The target is the FAD-binding FR-type domain of a homolog of the electron transfer subunit of dihydroorotate dehydrogenase B (NAD(+)) from Aquifex aeolicus. The site lies mainly on β-strands and their adjoining loops, and mixes nonpolar, aromatic and acidic residues.

Target sequence: LAELNAEVLENTYISGNLYRLTLRIPDKILKQIEPGHFAMIKPSDTYDPMGRRAFAVADIEEHKAVFYYDVYGKGTYLLSKRKPGERLKTFLPLGKRLFS

Starting binder, a 125-residue nanobody: EVQLVESGGGLVQAGGSLRLFCAASGFTSPIIVMAWLRQAPGKRREWVAYIIGKRFTYYADSVRDRFTISRDNAKNTVSLQMNSLKPEDTAIYFCAASRSVLGMQYASEDFYKHWGQGTQVTVSS

The predicted pose of the binder on its target:
């Protein structure tokens, strides 16, 4: 459980509304990630939209974590504009309870 | 366009094993979340297991340690290995998938937009 300014390594359109976001994450934190865990990521430094969004971890690799997201509103739209090299405020990992 | 086809169901004695398969076709984008759900006679459909991406798996408490979900991305298939089967596991088992991750309610049937027709598993006592 840590707050990071995580570097964007990839933020790529895939198809439809779907994007893939890859963030640089310290290996110490990656080792704490379990199935069902998610990150809270702030899409931009503005107040519109007002806060962090939740994103499920889809994969981990050496030094990075992979997320998929849909662009469906202002928050995810702003997220889709972030470029490699930018940094995003990120809480990771979160969650012990899965949604049901 | 998108199709999920389950196979591998059948009749098995309590304590036995079965392996279900789900083949996915018609997808133009990666399938991020795939799941197995089941519906016993007269009951609501309930979540069994899901897999996110390549390897992030989770299980309902009633099947944890007995069932294993896995995914073969090269063949675009997901499978469910079911060991130590009990009569309570008798149900129609459905493969489900979502190309969306919005809402993160992966254990809810309402999250999944694509469904197979189901395969019957019957565990006799």
């Amino acid at each position: 459980l840590a707050e990071l300014n995580a570097e964007v390594l990839e933020n790529t359109y895939i198809s439809g509304n779907l994007y893939r976001l890859t963030l640089r994450i310290p290996d110490k934190i990656l080792k704490q990630i379990e199935p069902g865990h998610f990150a809270m990521i702030k899409p931009s430094d503005t107040y519109d939209p007002m806060g962090r969004r939740a994103f499920a971890v889809a994969d981990i690799e050496e030094h990075k974590a992979v997320f998929y997201y849909d662009v469906y509103g202002k928050g995810t739209y702003l997220l889709s504009k972030r470029k490699p090299g930018e940094r995003l405020k990120t809480f990771l990992p979160l969650g012990k309870r899965l949604f049901s | 366009e998108v199709q999920l086809v389950e196979s591998g169901g059948g009749l098995v004695q309590a304590g036995g094993s079965l392996r279900l398969f789900c083949a996915a076709s018609g997808f133009t984008s990666p399938i991020i979340v795939m799941a197995w759900l089941r519906q016993a006679p007269g009951k609501r459909r309930e979540w069994v297991a899901y897999i996110i991406g390549k390897r992030f798996t989770y299980y309902a408490d009633s099947v944890r340690d007995r069932f294993t979900i896995s995914r073969d991305n090269a063949k675009n298939t997901v499978s469910l290995q079911m060991n130590s089967l009990k009569p309570e596991d008798t149900a129609i088992y459905f493969c489900a998938a979502s190309r969306s991750v919005l809402g993160m309610q992966y254990a809810s049937e309402d999250f999944y937009k694509h469904w197979g027709q189901g395969t019957q598993v019957t565990v006799s006592s």

All structures and effects on binding are computed, with no experiment behind them. Numbering is sequential along each chain and follows no antibody scheme. Each mutant is made from, and compared with, the best design so far, called the parent.

## Mutant 1

With p.Ile32Thr in CDR1, predicted binding goes down. The side chain becomes smaller and more polar, but neither design is placed reliably on the target, so contacts cannot explain the loss.

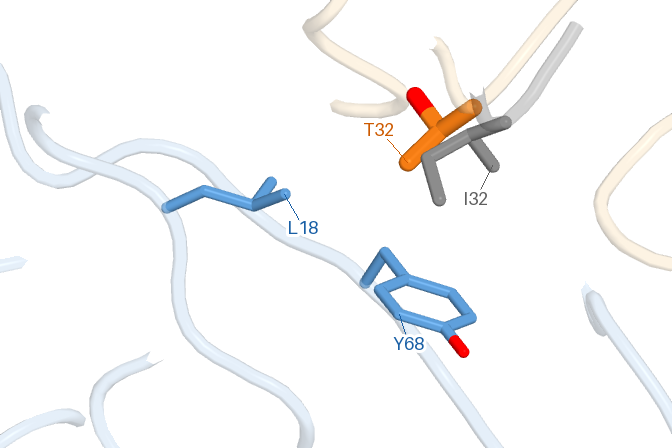
Binder p.Ile32Thr near target Leu18 and Tyr68, with the old side chain gray, the new one orange and target residues blue. These views use one predicted model apiece and draw its polar contacts as dashes; the text counts only contacts that most of the models share.

## Mutant 2

The variant with p.Phe56Trp in CDR2 and p.Ala107Trp in CDR3 loses predicted affinity. Both changes add aromatic bulk, and the binding mode remains unresolved.

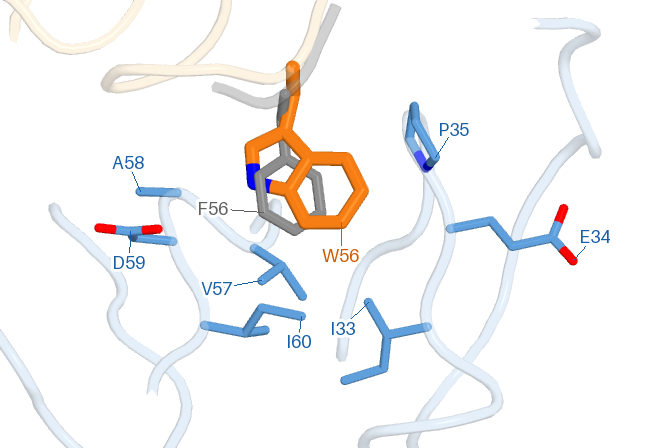
Binder p.Phe56Trp near target Pro35, Val57, Ala58 and Asp59.

## Mutant 3

Between the parent and the variant with p.Pro30Leu in CDR1 and p.Val101Phe in CDR3, the better predicted binder is the parent. These larger hydrophobic residues yield no dependable complex to interpret, and the starting design is kept.

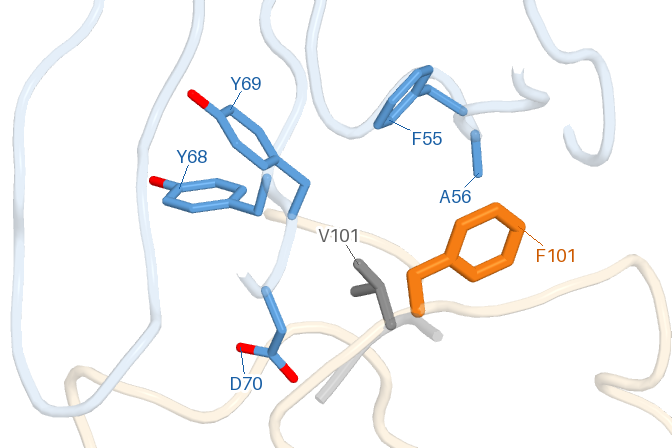
Binder p.Val101Phe near target Tyr68, Tyr69 and Asp70.

## Mutant 4

For p.Ile52Phe with p.Phe56Met, both in CDR2, the computed effect is an increase in binding. A defined interface appears: binder Phe52 lies against target Ala56, Val57 and Ala58, and binder Met56 against target Pro35, Val57, Ala58 and Asp59. The small alanines plausibly leave room for a ring, with flexible methionine fitting alongside, although neither change can be credited alone. Both are carried forward.

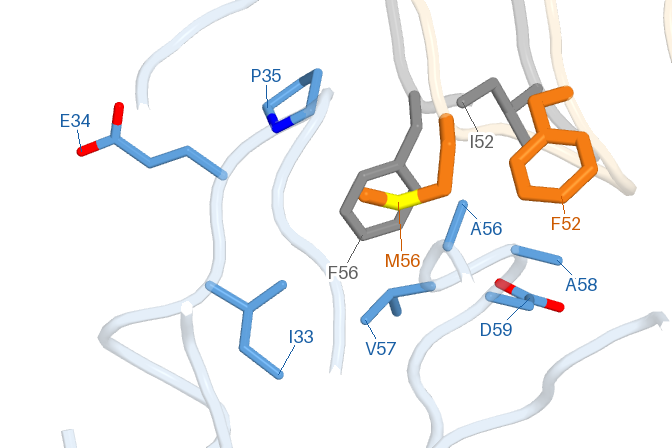
Binder p.Ile52Phe and p.Phe56Met near target Pro35 and Ala56 to Asp59.

## Mutant 5

Judged against the new parent, p.Ile32Tyr confers greatly diminished predicted binding. Binder Ile32 rests on target Leu18 and Tyr68, whereas the mutant has no reliable placement. The long, rigid tyrosine may be too large for this hydrophobic patch.

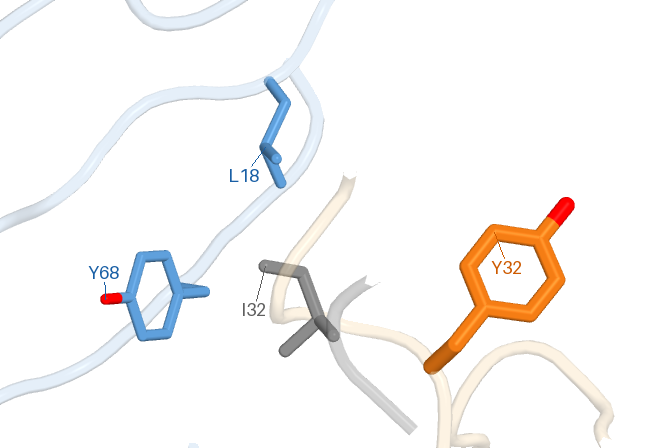
Binder p.Ile32Tyr near target Leu18 and Tyr68.

## Mutant 6

With p.Ile32Met and p.Ser100Arg, modelled binding drops sharply. In the parent, Ile32 meets the hydrophobic patch and CDR3 Ser100 hydrogen-bonds to target Asp70. Arginine could in principle pair with that acid, but no credible complex emerges, and either change may be responsible.

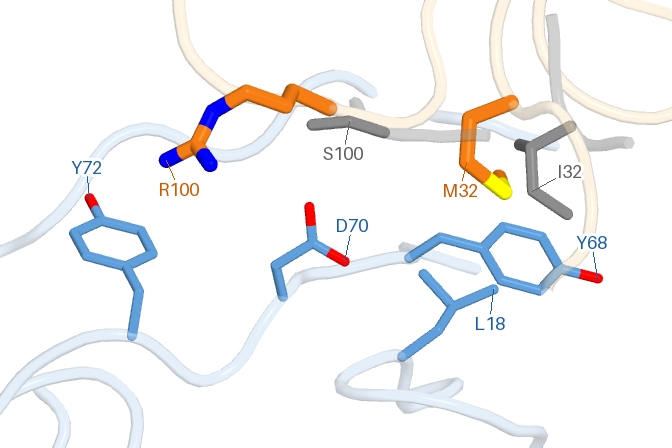
Binder p.Ile32Met and p.Ser100Arg near target Leu18, Tyr68, Asp70 and Tyr72.

## Mutant 7

The p.Tyr50Glu variant loses much of its predicted affinity. Binder Tyr50, in CDR2, only grazes target Gly36 and Leu98, yet replacing it leaves the binding mode undefined. Such light contacts do not explain the loss; the ring may instead support the binder's own loops.

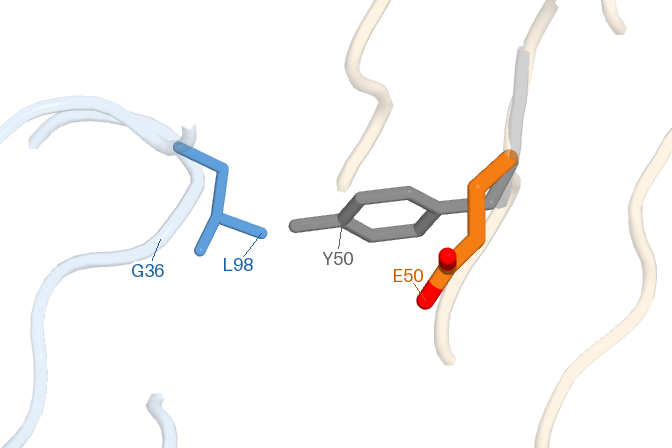
Binder p.Tyr50Glu, overlaid on the parent's pose, near target Gly36 and Leu98.

## Mutant 8

Of the parent and the p.Phe52Pro variant, the parent is by far the better predicted binder. The ring covering target Ala56 to Ala58 is removed, and the mutant finds no settled position. Proline offers less packing surface and may also distort the CDR2 backbone.

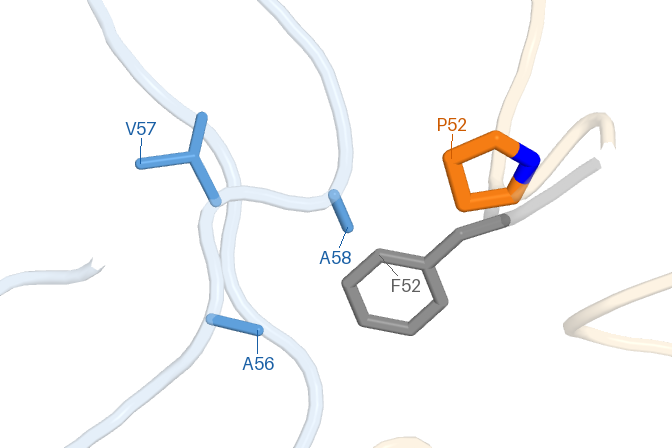
Binder p.Phe52Pro near target Ala56, Val57 and Ala58.

## Mutant 9

For p.Tyr50Arg with p.Tyr58Ser, the computed effect is a large decrease in binding. The parent's Tyr58 lies against target Pro35, Leu98 and Phe99, with its Tyr50 making marginal contact nearby. Without both rings the complex becomes uncertain, and their contributions cannot be separated.

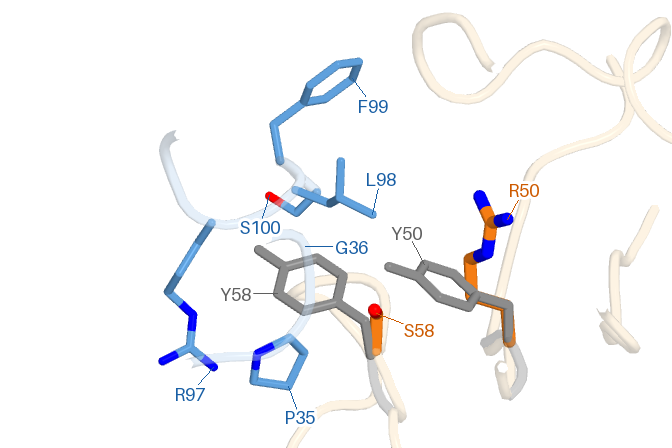
Binder p.Tyr50Arg and p.Tyr58Ser, overlaid on the parent's pose, near target Pro35, Gly36, Leu98 and Phe99.

## Mutant 10

Relative to the parent, p.Ile32Tyr with p.Phe52Ile confers much weaker predicted binding. Two packing residues are replaced, and no trustworthy interface remains. Tyrosine at binder position 32 is already damaging alone, so this says little about isoleucine at 52.

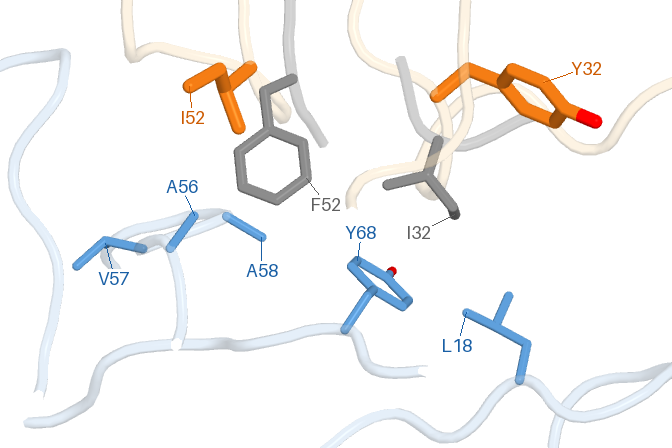
Binder p.Ile32Tyr and p.Phe52Ile near target Leu18, Tyr68 and Ala56 to Ala58.

## Mutant 11

With p.Ile32Trp and p.Tyr58Trp, expected binding falls steeply. The parent's packing at target Leu18 and Tyr68, and around Pro35, gives way to an unresolved complex. Crowding by either indole ring is a possible cause.

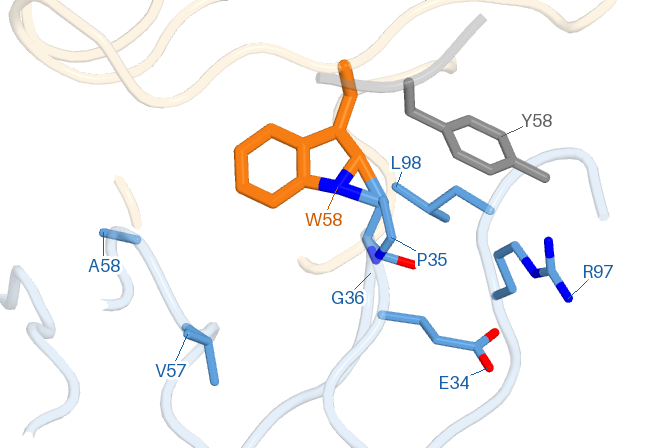
Binder p.Tyr58Trp near target Pro35, Gly36 and Leu98.

## Mutant 12

The variant with p.Tyr50Phe and p.Ser100Met suffers a large loss of predicted affinity. Each change removes a hydroxyl, including the serine group that bonds to target Asp70, and the binder's placement becomes doubtful. Whether phenylalanine alone would be tolerated remains open.

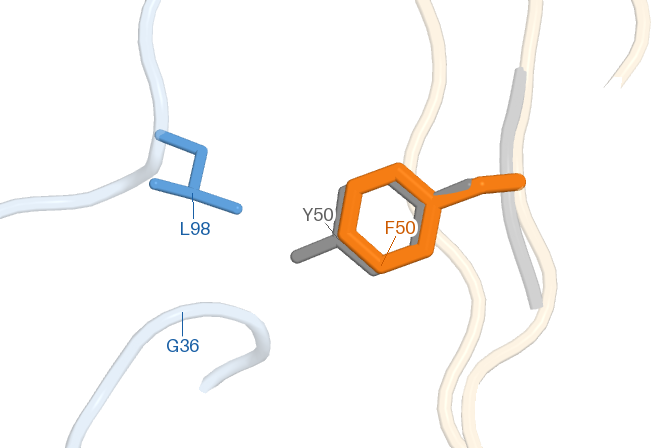
Binder p.Tyr50Phe, overlaid on the parent's pose, near target Gly36 and Leu98.

## Mutant 13

Between the parent and the variant with p.Ile32Leu and p.Leu102Arg, neither is clearly the better predicted binder. Binder Leu32 keeps the contacts with target Leu18 and Tyr68, consistent with its resemblance to isoleucine. Binder Arg102 retains the backbone hydrogen bond to target Asp70 and the packing on Tyr72, but not the packing on Asp70.

Elsewhere, binder Ser29 loses its hydrogen bond to target Ser15, and binder Lys54 its salt bridge to target Glu61, at no evident net cost. The parent is kept.

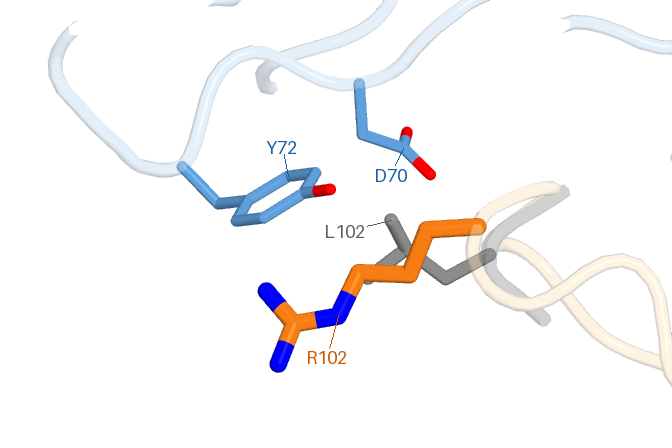
Binder p.Leu102Arg near target Asp70 and Tyr72.

## Mutant 14

For p.Phe52Ser with p.Thr57Tyr, the computed effect is a decrease in binding. The mutant cannot be positioned with confidence. The parent's Thr57 only brushes target Pro35, so losing the ring over target Ala56 to Ala58 is a plausible cause, though the added tyrosine may contribute.

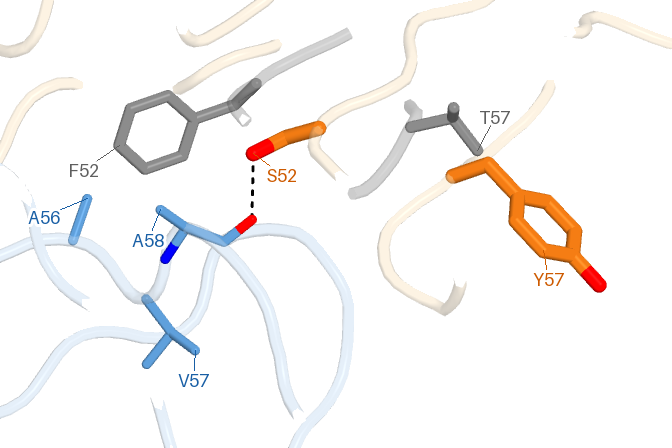
Binder p.Phe52Ser and p.Thr57Tyr near target Ala56, Val57 and Ala58.

## Mutant 15

Judged against the parent, p.Tyr58Val confers greatly improved predicted binding. Binder Val58 keeps the packing on target Pro35 but gives up that on Leu98 and Phe99, and the salt bridge from binder Lys54 to target Glu61 disappears. These losses do not explain the gain; a compact side chain may let the rest of CDR2 seat more comfortably. The change is carried forward.

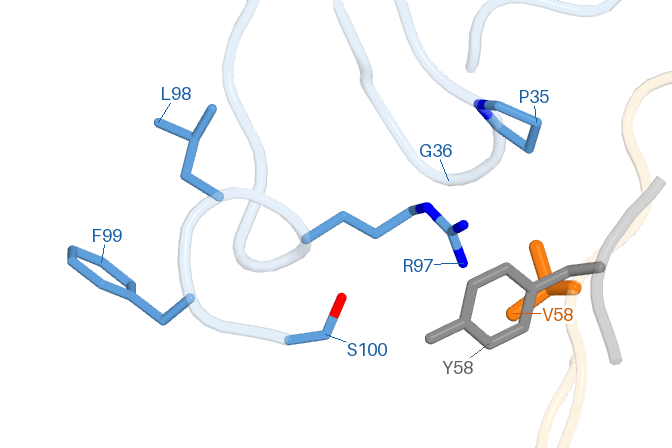
Binder p.Tyr58Val near target Pro35, Leu98 and Phe99.

## Mutant 16

With p.Gly53Ala in CDR2 and p.Tyr106Phe in CDR3, predicted binding goes up. Glancing contacts become close packing, binder Ala53 on target Ala58 and binder Phe106 on target Ala56. Binder Phe52 also gains packing on target Tyr68, and binder Leu102 on target Asp70. Adding a methyl and removing a hydroxyl probably suit the nonpolar alanines, although the separate effects are unknown. Both changes join the parent.

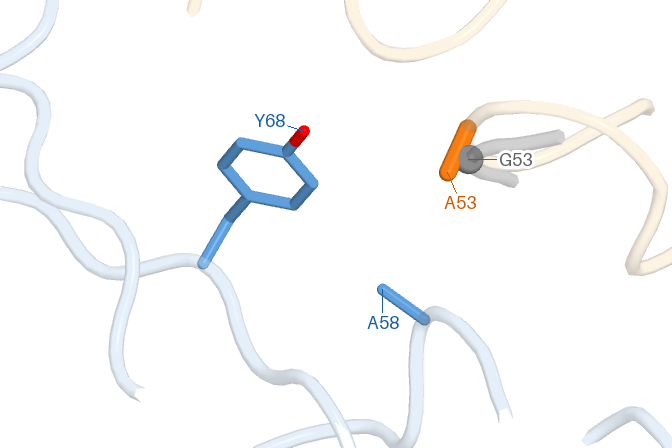
Binder p.Gly53Ala near target Ala58 and Tyr68.

## Mutant 17

The p.Tyr50His variant loses a great deal of predicted affinity. Binder Tyr50 now skims only target Gly36, yet the smaller, polar ring leaves no dependable complex. As with glutamate, a role in shaping the binder seems likelier than a lost contact.

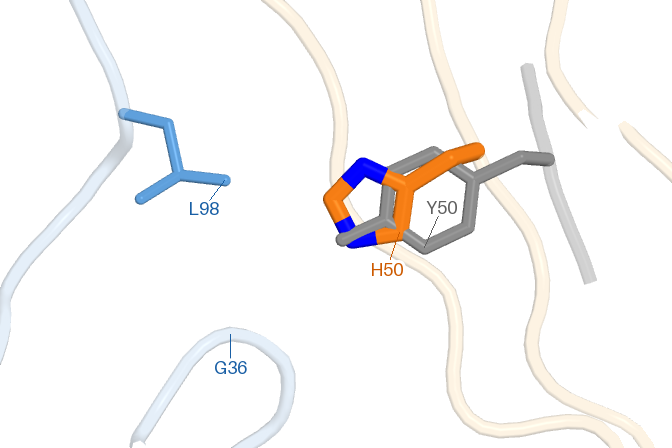
Binder p.Tyr50His near target Gly36 and Leu98.

## Mutant 18

Of the parent and the p.Leu102Arg variant, neither is predicted to bind appreciably better. Packing on target Asp70 is again lost, while the backbone hydrogen bond to it and the contact with target Tyr72 persist. Arginine's aliphatic stem may stand in for leucine, but its charge forms no salt bridge. The parent is kept.

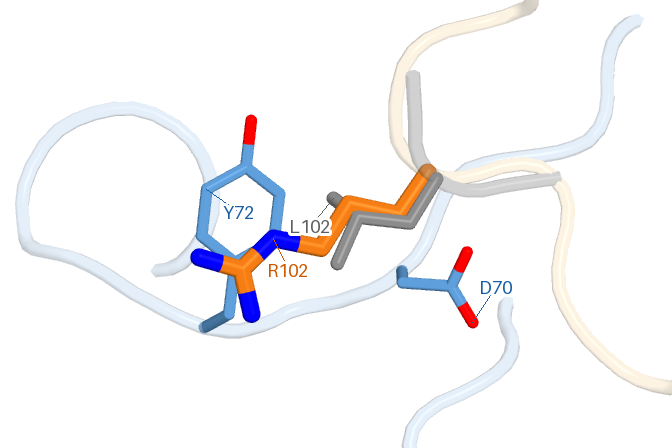
Binder p.Leu102Arg near target Asp70 and Tyr72.

## Mutant 19

For p.Tyr50His with p.Val58Phe, the computed effect is a large decrease in binding. Val58 in this parent sits against target Pro35 and Leu98, while the mutant has no well-defined interface. Histidine alone already causes a large loss, so the phenylalanine cannot be judged.

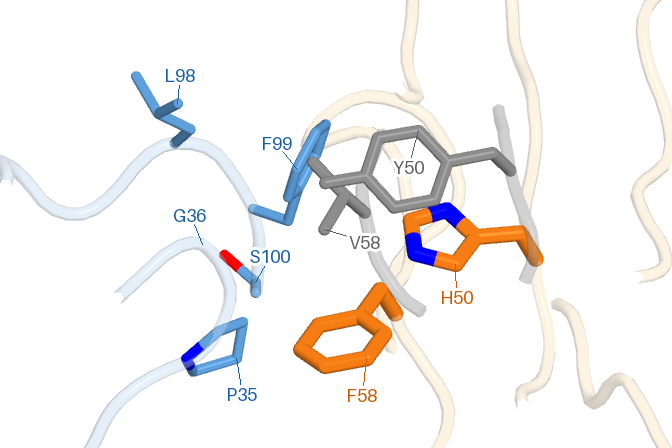
Binder p.Tyr50His and p.Val58Phe near target Pro35, Gly36 and Leu98.

## Overall design and site preferences

The best design carries p.Ile52Phe, p.Gly53Ala, p.Phe56Met, p.Tyr58Val and p.Tyr106Phe. It is predicted to bind far better than the start, through a confidently modelled interface.

Final sequence: EVQLVESGGGLVQAGGSLRLFCAASGFTSPIIVMAWLRQAPGKRREWVAYIFAKRMTVYADSVRDRFTISRDNAKNTVSLQMNSLKPEDTAIYFCAASRSVLGMQFASEDFYKHWGQGTQVTVSS

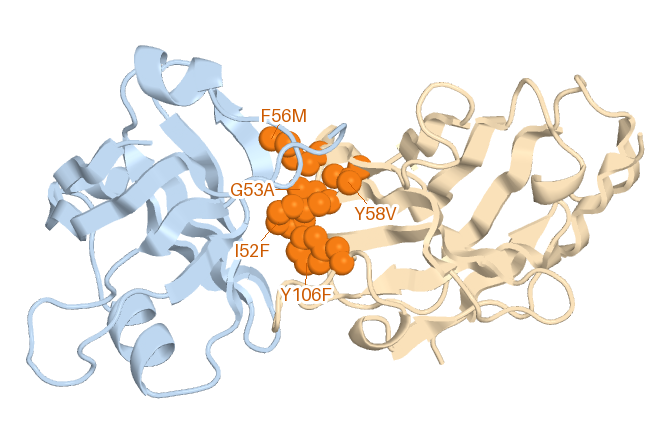
The final complex, with the target pale blue, the binder pale orange and side chains that differ from the start as orange spheres.

The predictions favor close nonpolar coverage of target Ala56 to Ala58 and Pro35. The binder supplies this with aromatic Phe52 and Phe106, small Ala53, flexible Met56 and compact Val58, the only one of these changes whose benefit is seen on its own. At binder position 32, a mid-sized branched residue, isoleucine or apparently leucine, suits target Leu18 and Tyr68.

CDR3 holds target Asp70 through hydrogen bonds from Ser100 and backbone bonds at Val101 and Leu102, with position 102 accepting arginine about equally well. Further modelled contacts, not tested individually, join binder Pro30 to target Ile14, binder Met104 to target Phe38 and Ala54 to Ala56, and binder Arg55 to target Asp59 by a salt bridge.

The predictions also favor keeping binder Tyr50, despite its slight contact with the target. They disfavor glutamate or histidine there, tyrosine or threonine at 32, and proline at 52. Replacing binder Ser100 or introducing tryptophan also fares poorly, though only paired changes support those cautions.